Researcher: The target is a BFN domain-containing protein from Nocardia.

Target sequence: MREVHVVGIRVSDEQAAGEEPKSRAVLMLREALGARRYVPVAIGNAEATAVVLEQEGVTPVEPLTHDLINNLLVALGHPLLEVQISDYRDGTFKSDLIFHGALRVPARVSDAVNVAMRARAPIYVDEQVLDEVALVERSETEG

Starting binder: GKTVRILPRGSVDTFDAKGRPKRTELVFKLEYEDGILKVHPIIKVIVGDDVKDELLHEQTFPVKPQ

Modeller: Every structure and binding outcome here is a computed prediction, untested by experiment.

Researcher: Is the S11P design predicted to bind more poorly than the starting binder?

Modeller: Yes, more poorly. Binder S11, in strand 1, only grazes target V11 and T141, and with proline the complex cannot be placed reliably. Proline lacks a backbone NH and may distort the strand.

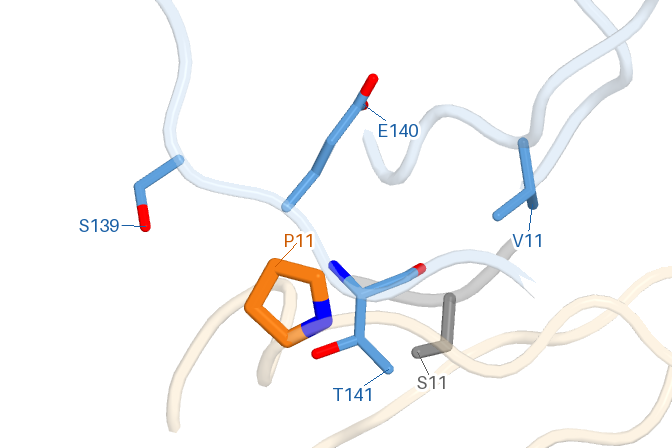
S11P laid onto the earlier pose near target V11 and T141, with the old side chain gray, the new one orange and target residues blue. Here and below, any dashes link polar atoms that lie close in one sampled model; the description keeps to bonds found in a majority of the models.

Researcher: Would dropping G10S mean missing a better binder?

Modeller: No, predicted binding is about the same. The strand 1 glycine skims target V11, whereas serine rests against R10 and V11 and hydrogen-bonds to the V11 backbone. Binder L26 also trades target A25 for I9. These changes bring no net benefit, so glycine stays.

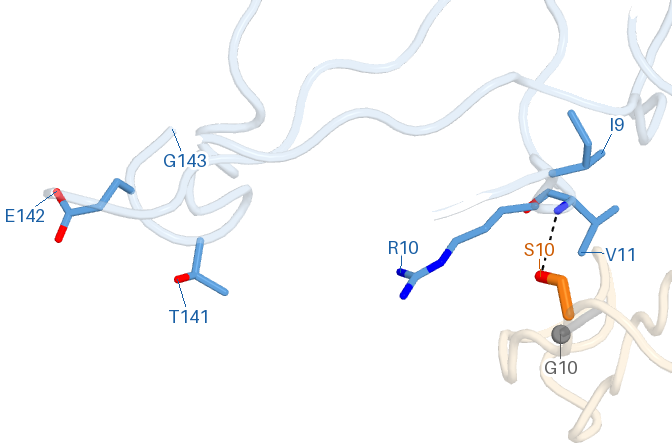
G10S beside target I9, R10 and V11.

Researcher: Tell me what F61W does to affinity.

Modeller: It lowers predicted affinity. Binder F61, in strand 4, sits against target T49, L53, P60 and L64, a mostly hydrophobic patch. Tryptophan yields no dependable pose, perhaps because its double ring is too large.

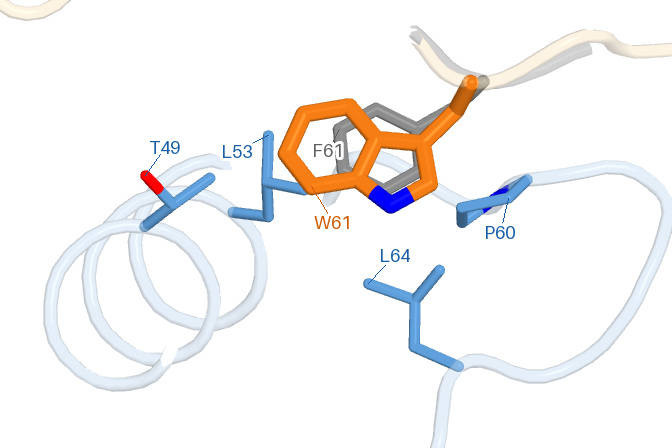
F61W laid onto the earlier pose among target T49, L53, P60 and L64.

Researcher: I need a binder at least as good as the incumbent. Does F61Y clear that bar?

Modeller: Yes, it roughly matches it in the predictions. Tyrosine keeps phenylalanine's partners, though binder Q59 loses its hydrogen bond to target T49. The hydroxyl adds nothing evident, and F61 stays.

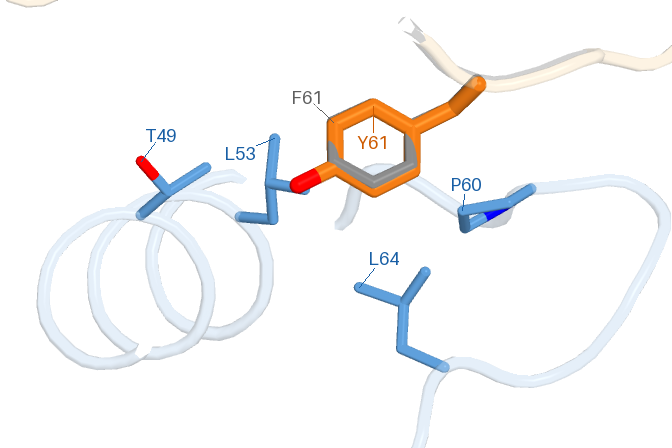
F61Y among target T49, L53, P60 and L64.

Researcher: Is P8Y+G10S a poorer binder than the incumbent?

Modeller: Yes, its predicted binding is poorer, and its placement is uncertain. Binder P8, in strand 1, has no lasting target contact to lose. Since G10S alone is neutral, suspicion falls on the bulky tyrosine or the combination.

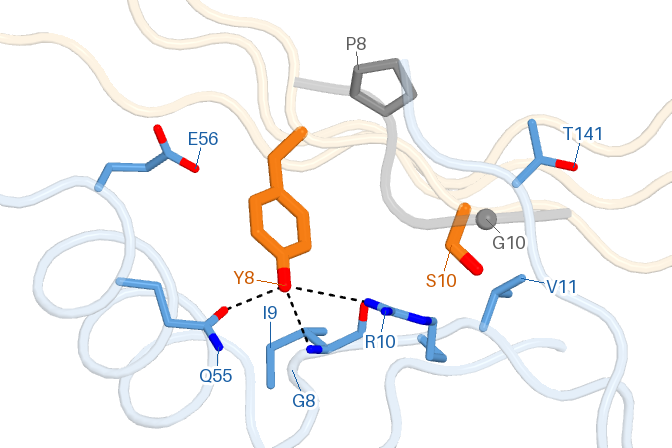
P8Y+G10S near target I9, R10, V11 and E56.

Researcher: If I leave out V12I+H57Y, do I miss a better binder?

Modeller: Yes, keep it; it is predicted to bind better and becomes the incumbent. In strand 1, valine touches target V11, while the longer isoleucine also reaches S12 and D13. In strand 4, histidine only brushes target N45, while tyrosine lies against it and hydrogen-bonds to its backbone and to T49.

Binder R9 gains a backbone hydrogen bond with target V11, although binder T14 and K22 lose their polar links to target D13. Neither mutation can be credited separately.

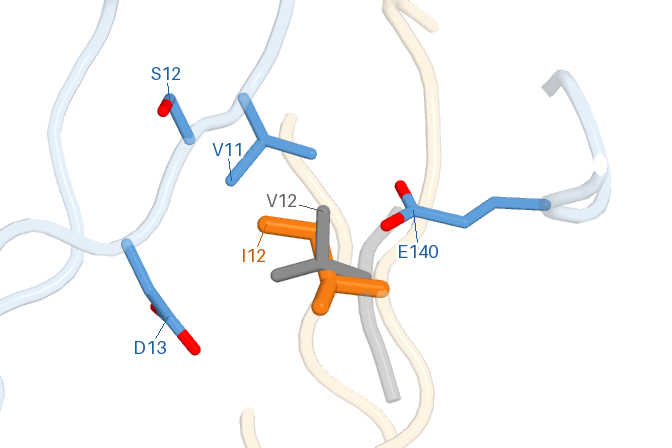
V12I beside target V11, S12 and D13.

Researcher: What does L7F do to affinity?

Modeller: It lowers predicted affinity sharply. Binder L7, in strand 1, leans on E56 in a target helix. With phenylalanine no convincing pose emerges, suggesting that a rigid ring fits this spot badly.

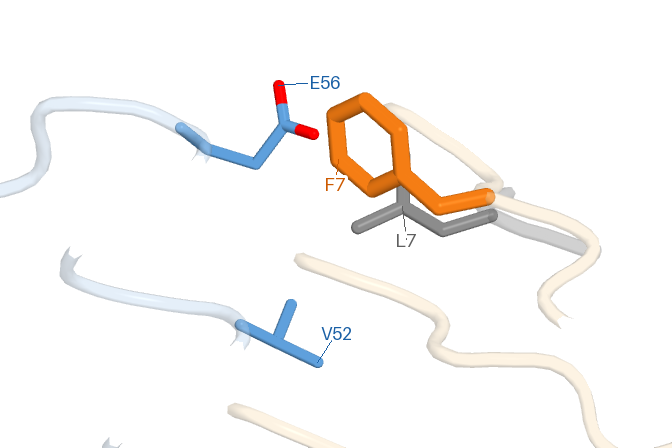
L7F near target V52 and E56.

Researcher: Does L7K at least equal the incumbent?

Modeller: No, it is predicted to fall far short. Lysine could in principle pair with target E56, but no reliable complex forms in the model. Leucine's branched, nonpolar shape seems to matter more than an opposite charge.

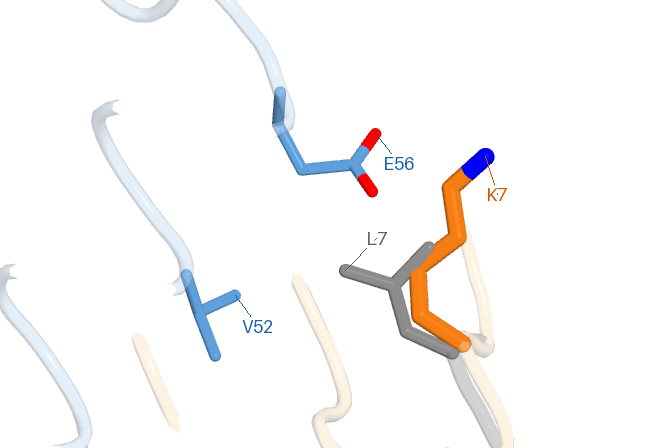
L7K near target V52 and E56.

Researcher: Is R9L+S11N a poorer binder?

Modeller: Yes, the predictions make it poorer. Binder R9, in strand 1, packs against target I9, bonds backbone to backbone with V11 and forms a salt bridge with E56, despite the like charge of R10 nearby. Leucine replaces all that with a backbone hydrogen bond to R10, and binder F28 loses target I9. Binder N11, like the serine, makes only glancing contacts. Losing arginine is the likelier cause, though it isn't isolated.

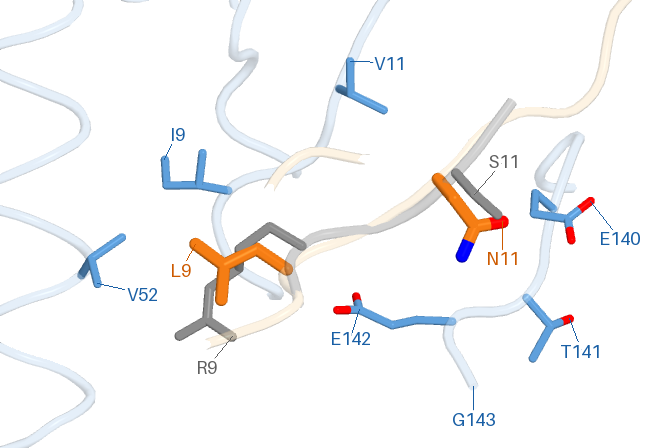
R9L+S11N near target I9, V11 and T141.

Researcher: Would skipping R9N+T24S cost me a better binder?

Modeller: No, drop it; predicted binding declines steeply, with no trustworthy pose. Asparagine is short and neutral, so it cannot reproduce the salt bridge to target E56. Binder T24, in strand 2, only skims target V11 and S23, but its mutation may also contribute.

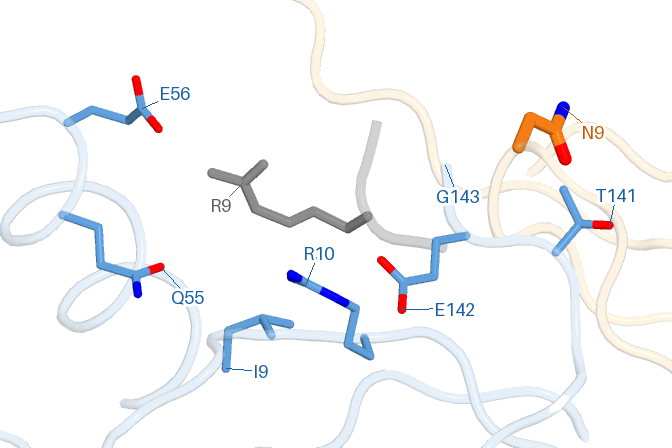
R9N laid onto the earlier pose near target I9, R10 and E56.

Researcher: How does L7H+T24I affect affinity?

Modeller: Predicted affinity drops greatly, and the binder's placement is unresolved. Histidine removes leucine's packing against target E56, as phenylalanine and lysine do. That could be enough, leaving the effect of isoleucine at binder position 24 unknown.

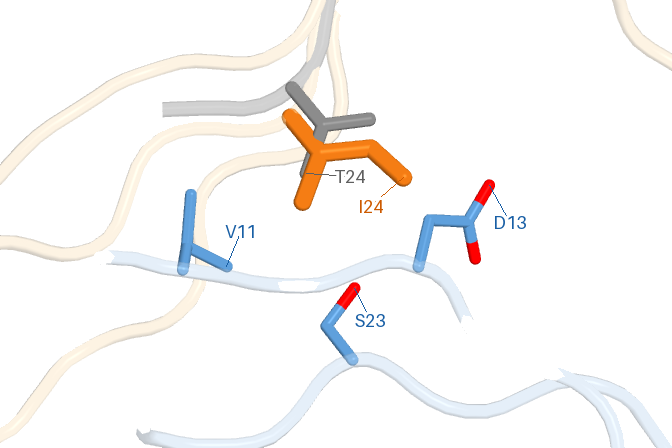
T24I near target V11, D13 and S23.

Researcher: Is I43L at least as good as the incumbent?

Modeller: Yes, it surpasses it in the predictions and takes its place. Both side chains, in strand 3, rest on target S23, and now binder T24 does too. Moving the branch away from the backbone may let the surfaces settle together, though the contacts explain little.

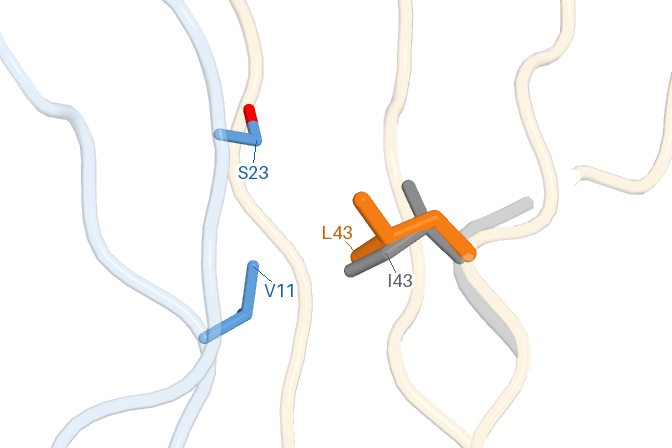
I43L near target V11 and S23.

Researcher: Does R23Y+Y57L bind more poorly than the incumbent?

Modeller: Yes, far more poorly in the model. Binder position 23, in strand 2, makes no persistent target contact with either residue. Leucine at 57 hardly reaches target N45 and A46, giving up tyrosine's packing and hydrogen bonds. Binder R9 also loses its backbone bond with target V11. That points toward Y57L, without clearing R23Y.

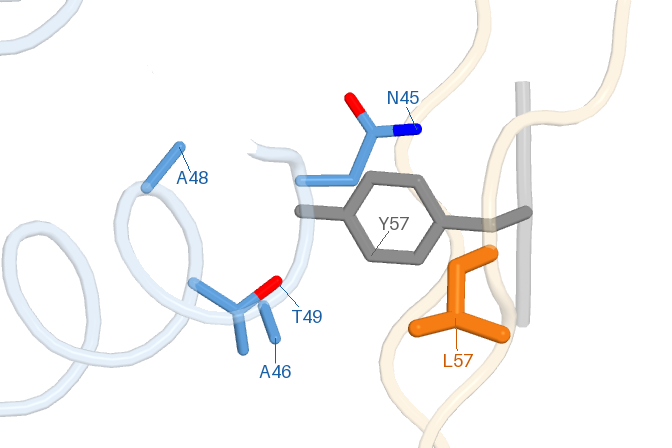
Y57L near target N45, A46 and T49.

Researcher: Would I miss a better binder by omitting P41L?

Modeller: Yes, keep it; predicted binding is far better, making it the new incumbent. The strand 3 proline has no stable target contact, whereas leucine reaches target N45. Binder F28 gains target A48 and T49, and binder L37 gains target V58, although binder Y57 loses its bond to the N45 backbone. Leucine may both fill a gap against the helix and make the strand more regular.

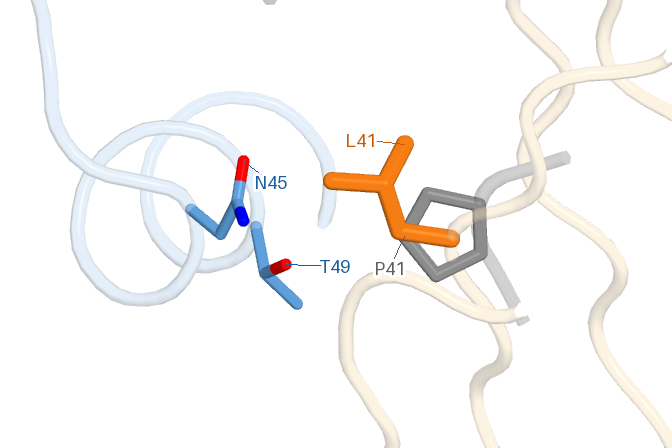
P41L beside target N45 and T49.

Researcher: Tell me what L26F+Q66E does to affinity.

Modeller: It lowers predicted affinity greatly. In strand 2, phenylalanine keeps leucine's contacts with target V11 and A25 and adds R24, but binder R9 loses target I9. At the binder's tail, glutamate gives up glutamine's faint contact with target G57 and T59. Crowding by the ring or the added negative charge could be responsible.

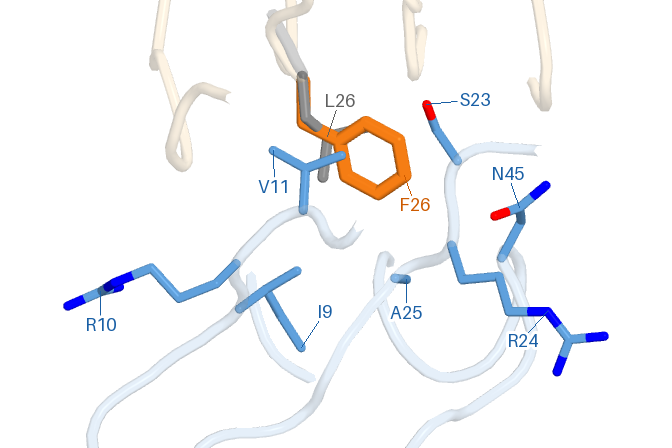
L26F near target I9, V11, R24 and A25.

Researcher: Does P8A hold up against the incumbent?

Modeller: No, it is predicted to fall short. Proline makes no regular target contact, and alanine just grazes target E142 and G143. However, neighboring binder R9 loses its backbone bond with target V11, so proline may help by shaping strand 1.

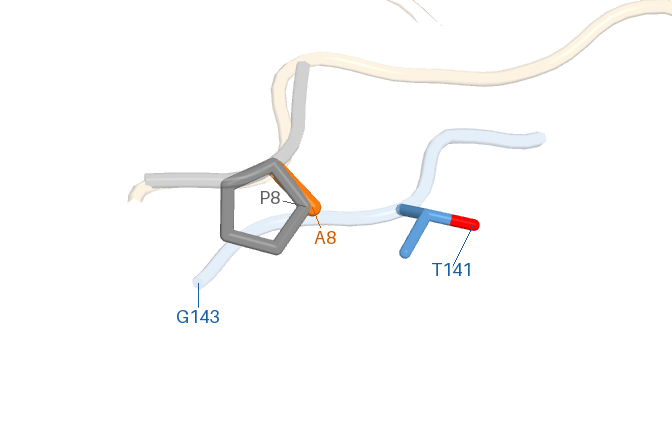
P8A near target T141 and G143.

Researcher: Is F61Y a poorer binder when made on the current incumbent?

Modeller: Yes, this time predicted binding is poorer. Phenylalanine now touches target L53, V58, P60 and L64, and tyrosine retains only L53 and L64. Binder V63 and K64 also lose their hold on target T59 and V61. A hydroxyl tolerated in the earlier arrangement apparently disturbs this one.

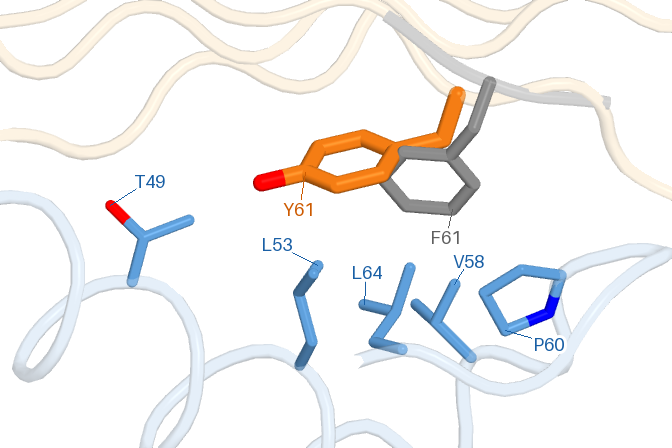
F61Y among target L53, V58, P60 and L64.

Researcher: Would setting K64T aside lose me a better binder?

Modeller: No, it is expected to bind about the same. In the binder's tail, both residues pair backbone to backbone with target T59 and touch V61, which suggests the side chain matters little. Threonine's additional hydrogen bond to the T59 backbone brings no clear gain, so lysine stays.

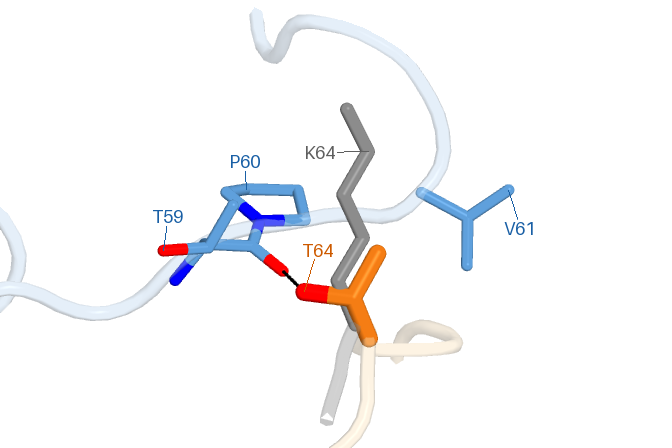
K64T beside target T59, P60 and V61.

Researcher: What does L43I+Y57M do to affinity?

Modeller: It lowers predicted affinity. Isoleucine still touches target S23 but reverses an earlier favorable mutation. Methionine keeps tyrosine's contacts with target N45 and A46 but misses T49. Both may contribute.

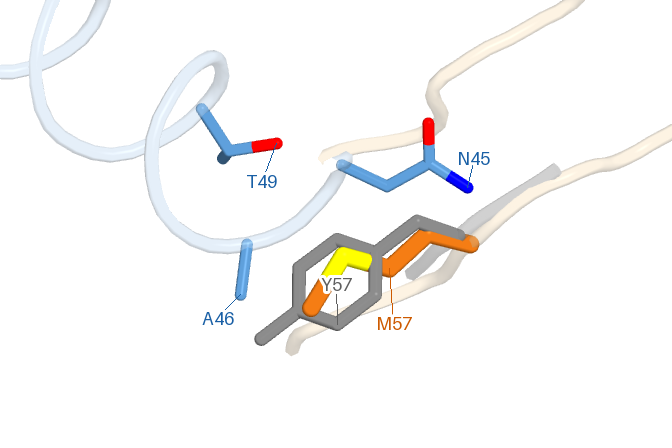
Y57M near target N45, A46 and T49.

Researcher: Which design is best overall?

Modeller: V12I+P41L+I43L+H57Y, which has a confidently modelled interface and is predicted to bind far better than the start.

Its sequence is: GKTVRILPRGSIDTFDAKGRPKRTELVFKLEYEDGILKVHLILKVIVGDDVKDELLYEQTFPVKPQ

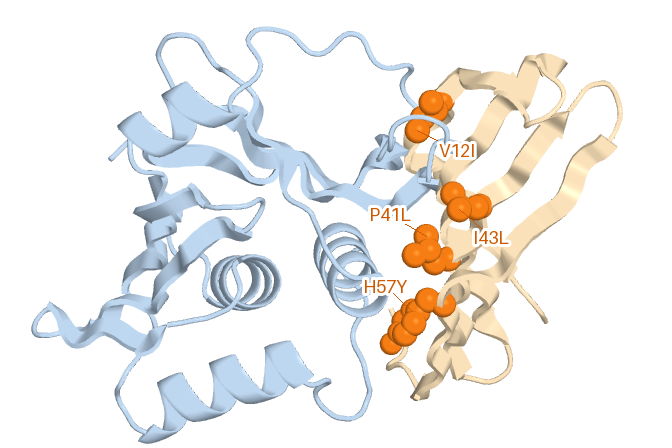
The final complex, with the target pale blue, the binder pale orange and side chains that differ from the start as orange spheres.

Researcher: What does this target want from a binder?

Modeller: The predictions favor nonpolar packing along the target's helix and strands, supported by salt bridges and backbone hydrogen bonds. Binder R5 and R9 supply positive charge to target E56, with L7 packed against it. Binder P8 appears to position R9 for backbone pairing with target V11.

Against the target's strands, they favor aliphatic side chains at binder I12, L26 and L43. Against the helix from target N45 to L53, they favor leucine at binder 41 and aromatic rings at F28 and Y57. Binder F61 covers the hydrophobic patch around target L53 and L64, while binder P62 and K64 pair through their backbones with target V61 and T59.

They argue against replacing binder L7 or P8, putting proline at 11 or 41, and enlarging F61 or adding a hydroxyl to it. Replacing binder R9, L26 or Y57 also looks unfavorable, though that evidence comes only from paired mutations.